The starting design was an antibody Fv modelled against a DUF6140 family protein from Bacteroidales. It sat mainly on two target loops, with CDR-H3 reaching both, the light chain resting on the first, and CDR-H2 extending onto the neighbouring strands.

Target: MALFKVSVIRSYRGPSVVIEPGMSVQVSQFQLIDPVCFNGGQSVQDAFMRIYGIDLKKAGLLNVAYLRSERIG

Starting design: VH: QVQLVQSGAEVRKPGASTKVSCKASGYGFEYASFHWVRQAPGQGLEWMGIIDIRFDTTTYAQKLQGRVTMTRDTSTSTVYMELSSLRSEDTAVYYCARNNVEPPYPNDGMAYWGQGTLVTVSS VL: QSVLTQPSSVSGTPGQRVTISCSGSSSNIGVFLVNWYQQLPGTAPKLLIYGNSNRPSGVPDRFSGSKSGTSASLAISGLQSEDEADYYCAAVDISTASFVFGGGTKLTVL

All structures and effects on binding described here came from computational prediction, not from experiment. Binder residues carry H: or L: and are numbered sequentially along each chain, while unprefixed residues belong to the target.

The first round combined H:Pro106→Ala and H:Met110→Phe in CDR-H3. The proline had rested against Asn63, and the methionine had no lasting target contact. The pair was a predicted gain for binding and became the parent, the design on which further replacements were made. H:Ala106 kept Asn63, reached Val36 and Cys37, and made a backbone hydrogen bond with Leu62, while H:Val101 paired its backbone with Val64. Alanine has the amide hydrogen that proline lacks, which plausibly helped, though H:Phe110 could have contributed without touching the target.

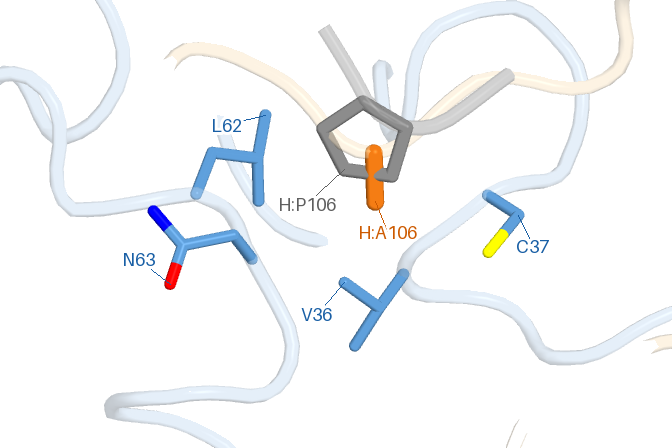
H:Pro106→Ala beside Val36, Cys37, Leu62 and Asn63, with the old side chain gray, the new one orange and target residues blue. Dashes in these pictures mark polar contacts in a single prediction; only those that persist from model to model count as bonds in the text.

Round two tried H:Phe55→Leu in CDR-H2 and L:Ile94→Phe in CDR-L3. The old phenylalanine lay against Phe4, Ser69 and Glu70, and the isoleucine against Phe30. Following these replacements, the modelled complex was about equally stable, and the parent stayed. H:Leu55 touched Phe4 and Asp34, and L:Phe94 still met Phe30, suggesting that both sites accept other hydrophobic shapes.

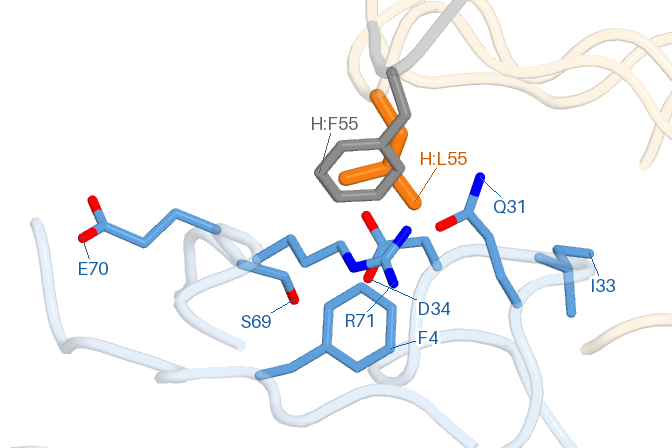
H:Phe55→Leu near Phe4, Asp34, Ser69 and Glu70.

Round three made L:Phe32→Ser in CDR-L1, where the ring had covered Phe30, Phe38 and Asn39. Were the binder to take this on, the expected result would be weaker binding, so it was dropped. Serine only grazed Asn39, probably leaving the aromatic patch uncovered with nothing in return.

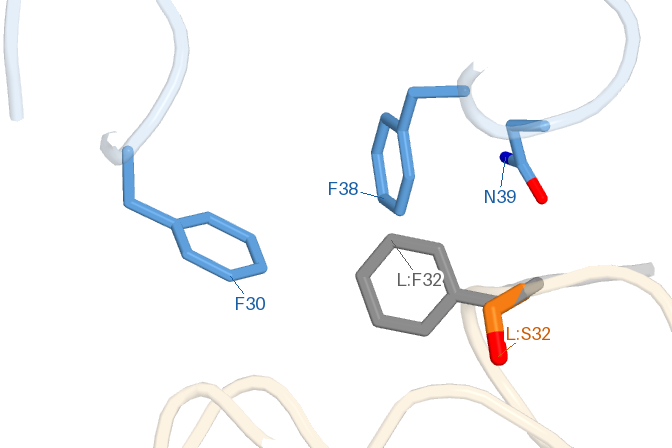
L:Phe32→Ser with Phe30, Phe38 and Asn39.

Round four paired H:Pro104→Leu with L:Phe99→Leu. The CDR-H3 proline had brushed Gly60, Leu62 and Asn63, and the CDR-L3 ring had leaned on Leu32. This was a computed loss for binding and was discarded. L:Leu99 no longer held Leu32, the binder shifted, and H:Tyr31 left Val64 and Arg68. A looser loop, the shorter light-chain side chain, or both could have been responsible.

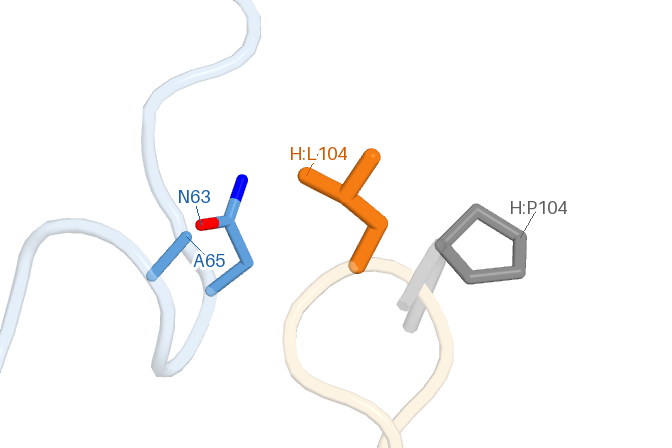
H:Pro104→Leu near Asn63 and Ala65, with the old binder laid onto the new pose.

Round five brought H:Ala106→Asn and L:Leu33→Thr. The alanine sat among Val36, Cys37, Leu62 and Asn63, and the CDR-L1 leucine against Asn39. Afterwards the complex was predicted to be about as stable, leaving the parent unchanged. H:Asn106 hydrogen-bonded to the Gly40 and Leu62 backbones, and L:Thr33 kept the backbone bond to Asn39. However, H:Val101 lost Val64, so gains and losses may have cancelled.

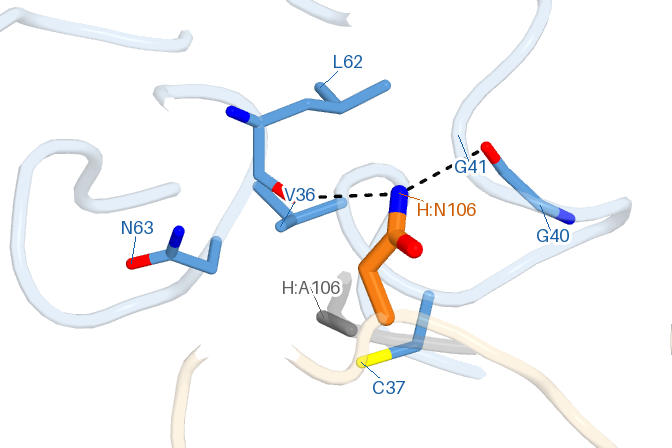
H:Ala106→Asn among Val36, Cys37, Gly40, Leu62 and Asn63.

Round six made H:Asn107→His, at a CDR-H3 position that only skimmed Cys37. The predicted result was an improvement in binding, and this became the parent. Histidine touched Cys37 just as lightly, while H:Asn99 gained contact with Ile33. The local contacts did not explain the gain, which may have come through loop shape.

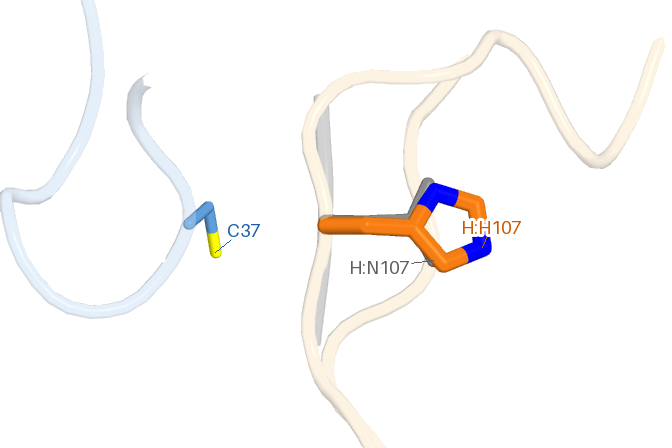
H:Asn107→His next to Cys37.

Round seven combined L:Phe32→Gln and L:Leu33→Tyr. In this parent the phenylalanine touched Phe38 and Asn39, and the leucine touched Asn39. The pair was a modelled gain for binding and was carried forward. L:Gln32 kept only Asn39, but L:Tyr33 retained the backbone bond, lay along Asn39 and Gly40, and hydrogen-bonded to Gln42 and Lys57. A long ring with a polar tip seems suited to this polar edge, and may have supplied the compensation missing in round three.

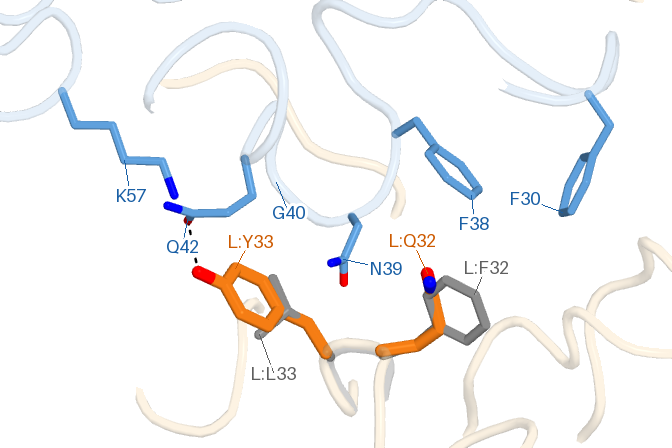
L:Leu33→Tyr and L:Phe32→Gln with Phe38, Asn39, Gly40, Gln42 and Lys57.

Round eight tried H:Phe55→Lys and H:His107→Phe. The former residue had covered Phe4, Ser69 and Glu70, and the latter had grazed Cys37. Following this change, the complex was predicted to be far less stable, and the parent stood. The variant could not be placed reliably, so its contacts were unknown. A charge beside Phe4 is one plausible cause, though H:Phe107 cannot be cleared.

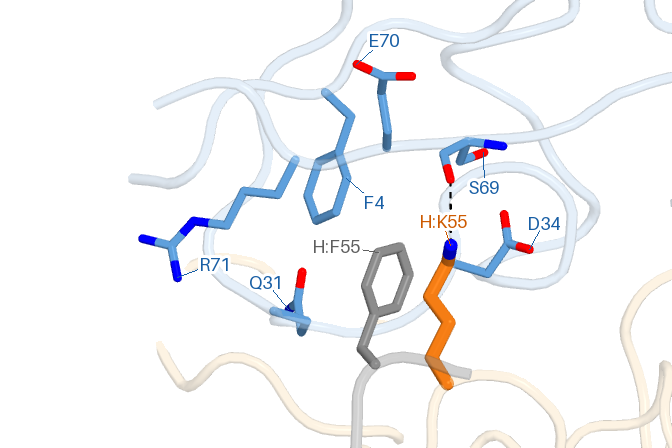
H:Phe55→Lys with Phe4, Ser69, Glu70 and Arg71.

Round nine made H:Asn99→Val, where asparagine touched Ile33, and H:Ala106→Thr, in the niche between Cys37 and Asn63. Were the binder to adopt both, a large loss of binding would be expected, and neither was kept. H:Val99 lost Ile33, as did H:Ser33, while H:Thr106 retained its neighbours and a hydrogen bond to the Leu62 backbone. Both new side chains branch close to the main chain, which may have strained CDR-H3.

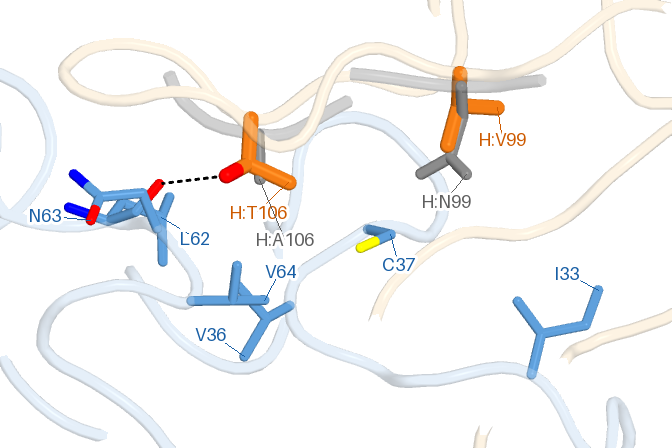
H:Ala106→Thr and H:Asn99→Val with Ile33, Val36, Cys37, Leu62 and Asn63.

Round ten introduced H:Tyr31→Arg in CDR-H1 and H:Tyr105→Leu in CDR-H3. The first tyrosine had rested on Val64 and Arg68, the second on Lys57. The pair was roughly binding-neutral in the prediction and was not adopted. H:Arg31 kept both neighbours and bonded to the Val64 and Leu67 backbones, while H:Leu105 touched Lys57 and Leu62. Repulsion from Arg68 may have offset the new bonds.

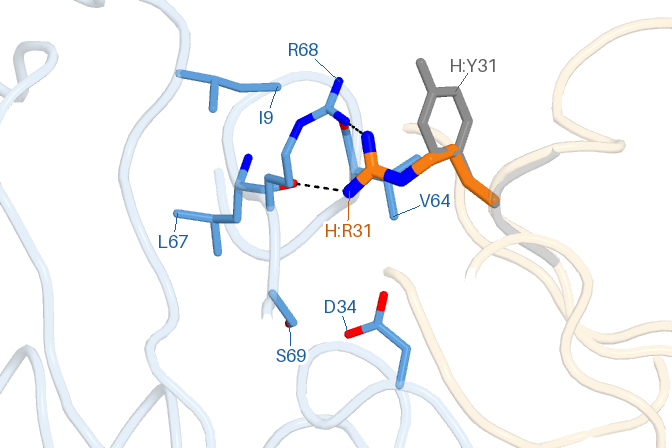
H:Tyr31→Arg near Val64, Leu67 and Arg68.

Round eleven paired H:Asp52→His in CDR-H2 with L:Ala97→Trp in CDR-L3. The aspartate had lightly touched Ile33 and Asp34, and the alanine had met Phe30. With these replacements, the modelled complex was far less stable, and they were dropped. H:His52 reached Leu32 and Ile33, and L:Trp97 reached Met1 and Phe30, but H:Phe55 lost Ser69 and Glu70, and H:Tyr31 lost Arg68. The added bulk perhaps levered the heavy chain off that strand.

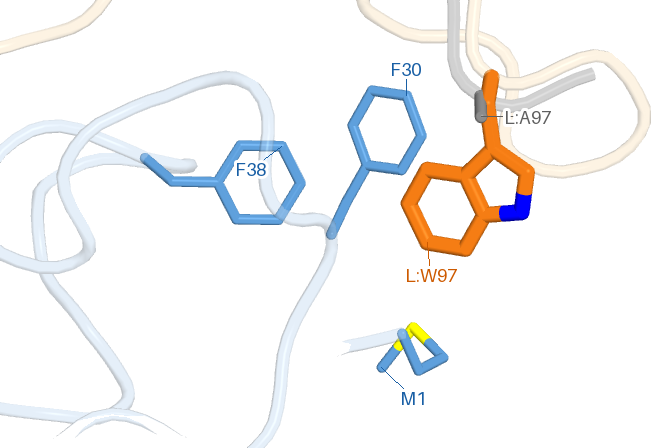
L:Ala97→Trp with Met1, Phe30 and Phe38.

Round twelve made H:Pro104→Ile alone, where the proline backbone now hydrogen-bonded to Asn63. The computed result was a large loss of binding, so proline stayed. Isoleucine merely brushed Asn63 and Ala65, the binder shifted, and H:Tyr27 and H:Tyr31 came off Val64. Together with round four, this suggested that the proline holds the loop in a shape that seats the rest of the interface.

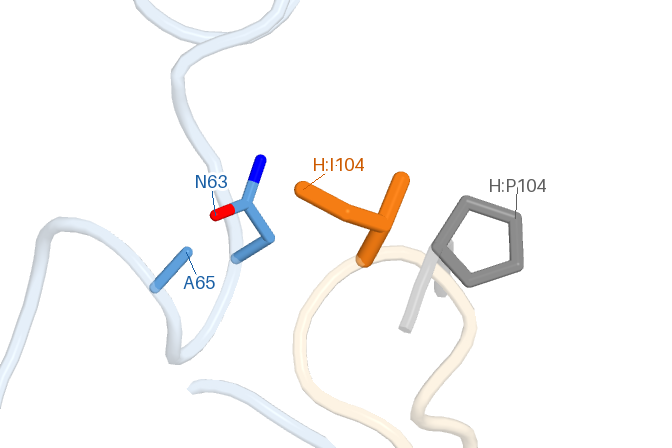
H:Pro104→Ile near Asn63 and Ala65, with the old binder laid onto the new pose.

Round thirteen tried H:Ser33→Asp in CDR-H1 and L:Ile94→Ser, whose old side chains touched Ile33 and Phe30 respectively. This was a large predicted loss for binding and was set aside. H:Asp33 scarcely reached Ile33, L:Ser94 let go of Phe30, and H:Ile50 and H:Thr59 lost Leu32. Both replacements brought more polarity to hydrophobic surface, so either could have been costly.

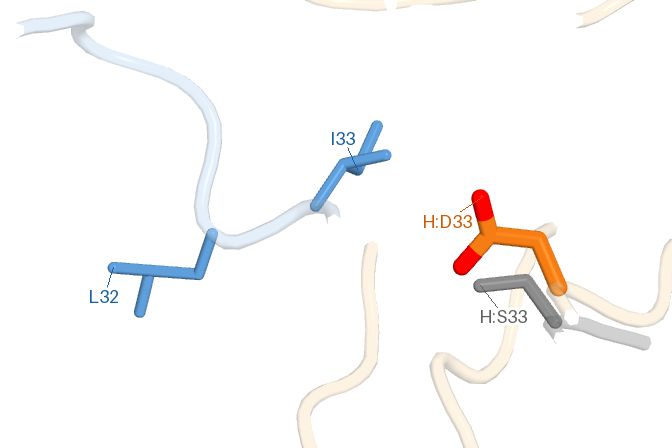
H:Ser33→Asp beside Leu32 and Ile33.

Round fourteen made H:Ala106→Asn by itself, with the alanine still touching Val36, Cys37 and Asn63 and bonded to Leu62. Following it, the computed complex was less stable, and alanine remained. This time asparagine kept only Cys37 and Asn63, and H:Arg54 lost its bond to Ser69. Here and in round five it disturbed contacts elsewhere, suggesting a tight site, but now no bonds to Gly40 or Leu62 compensated.

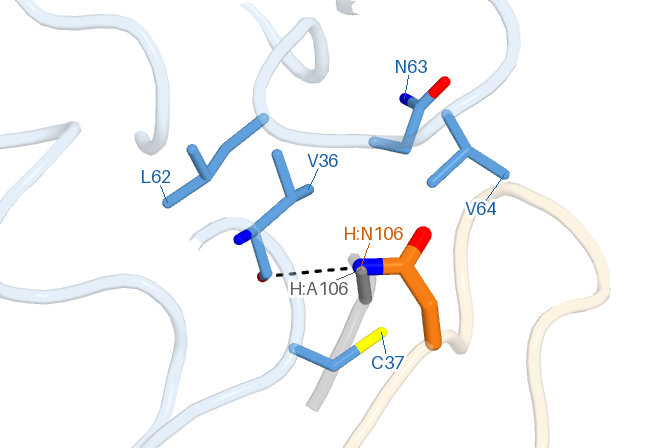
H:Ala106→Asn with Val36, Cys37, Leu62, Asn63 and Val64.

Round fifteen combined H:Pro103→Asp and H:Tyr105→Phe. The proline had lain against Asn63 and Ala65, and the tyrosine against Lys57. Were the binder to take these on, predicted binding would fall sharply, so the parent was kept. No dependable placement emerged. Since leucine had been tolerated at H:105 in round ten, exchanging the rigid proline for a charge was the likelier cause, though it was not tested alone.

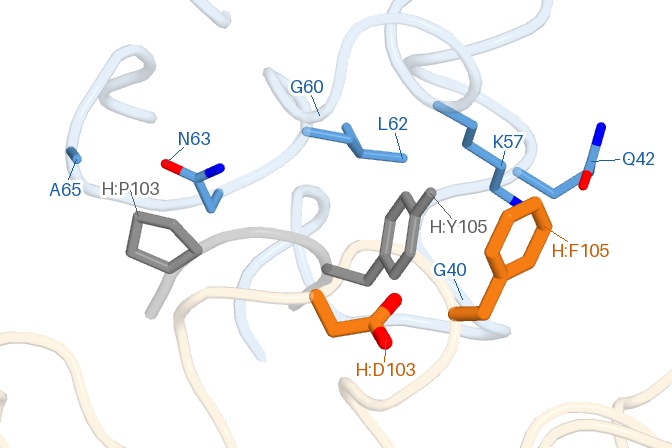
H:Tyr105→Phe and H:Pro103→Asp near Lys57, Asn63 and Ala65, with the variant laid onto the parent's pose.

Round sixteen made H:Arg54→Gln and L:Tyr33→Asn. The CDR-H2 arginine had bonded to the Ser69 backbone while lying against the like-charged Arg68, and the tyrosine had spanned Asn39, Gly40, Gln42 and Lys57. The pair was modelled as about binding-neutral and was not carried forward. H:Gln54 hydrogen-bonded to Asp34, and L:Asn33 concentrated its bonds on Asn39. Those bonds and the relief of repulsion may have balanced the lost reach.

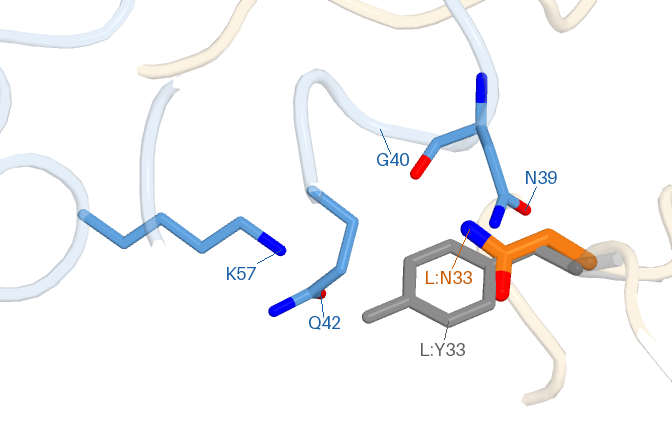
L:Tyr33→Asn with Asn39, Gly40, Gln42 and Lys57.

Round seventeen tried H:Tyr27→His, where the CDR-H1 ring touched Val64, and H:Arg54→Gly, where arginine met Arg68 and Ser69. Following these, the predicted complex was far less stable, and the parent stood. Neither new residue held the target, and H:Ser33 and H:Ile50 lost Ile33 and Leu32 respectively. Unlike glutamine, glycine offered no substitute bond, which may have compounded the loss at Val64.

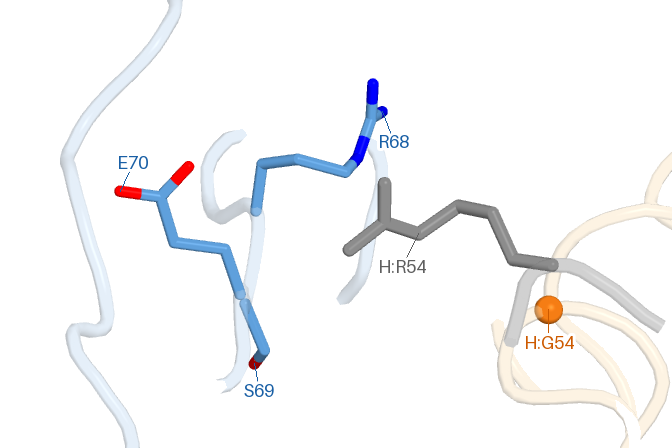
H:Arg54→Gly near Arg68, Ser69 and Glu70.

The best design was therefore the one from round seven, carrying H:Pro106→Ala, H:Asn107→His, H:Met110→Phe, L:Phe32→Gln and L:Leu33→Tyr. It was predicted to bind far better than the start, with a confidently modelled interface.

Final design: VH: QVQLVQSGAEVRKPGASTKVSCKASGYGFEYASFHWVRQAPGQGLEWMGIIDIRFDTTTYAQKLQGRVTMTRDTSTSTVYMELSSLRSEDTAVYYCARNNVEPPYAHDGFAYWGQGTLVTVSS VL: QSVLTQPSSVSGTPGQRVTISCSGSSSNIGVQYVNWYQQLPGTAPKLLIYGNSNRPSGVPDRFSGSKSGTSASLAISGLQSEDEADYYCAAVDISTASFVFGGGTKLTVL

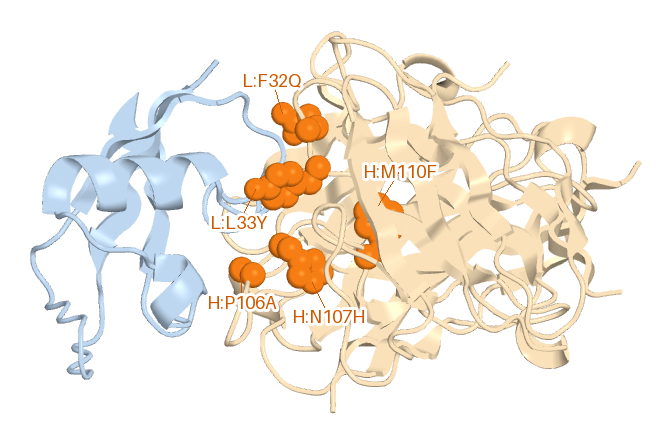
The whole final complex, with the target pale blue, the binder pale orange and side chains that differ from the start as orange spheres.

Against this target, the predictions favored a CDR-H3 that binds through its backbone, with H:Val101 paired to Val64, H:Ala106 to Leu62 and H:Asp108 to Cys37. That went best with prolines at H:103 and H:104, a small residue with a free amide at H:106, and histidine at H:107. They also favored uncharged, closely fitting cover for the hydrophobic surface: L:Ile94 and L:Ala97 on Phe30, L:Phe99 and H:Ile50 on Leu32, H:Ser33 and H:Asn99 on Ile33, H:Tyr27 on Val64, and a hydrophobic H:55 on Phe4. At the polar edges, hydrogen-bonding side chains suited L:33 and H:54.

The clearest things to avoid, each tested alone, were giving up H:Pro104, enlarging H:Ala106 and shrinking L:32 without compensation. Less certainly, because they came in pairs, the predictions disfavored new charges at H:33, H:55 and H:103, extra bulk at H:52 and L:97, and glycine at H:54.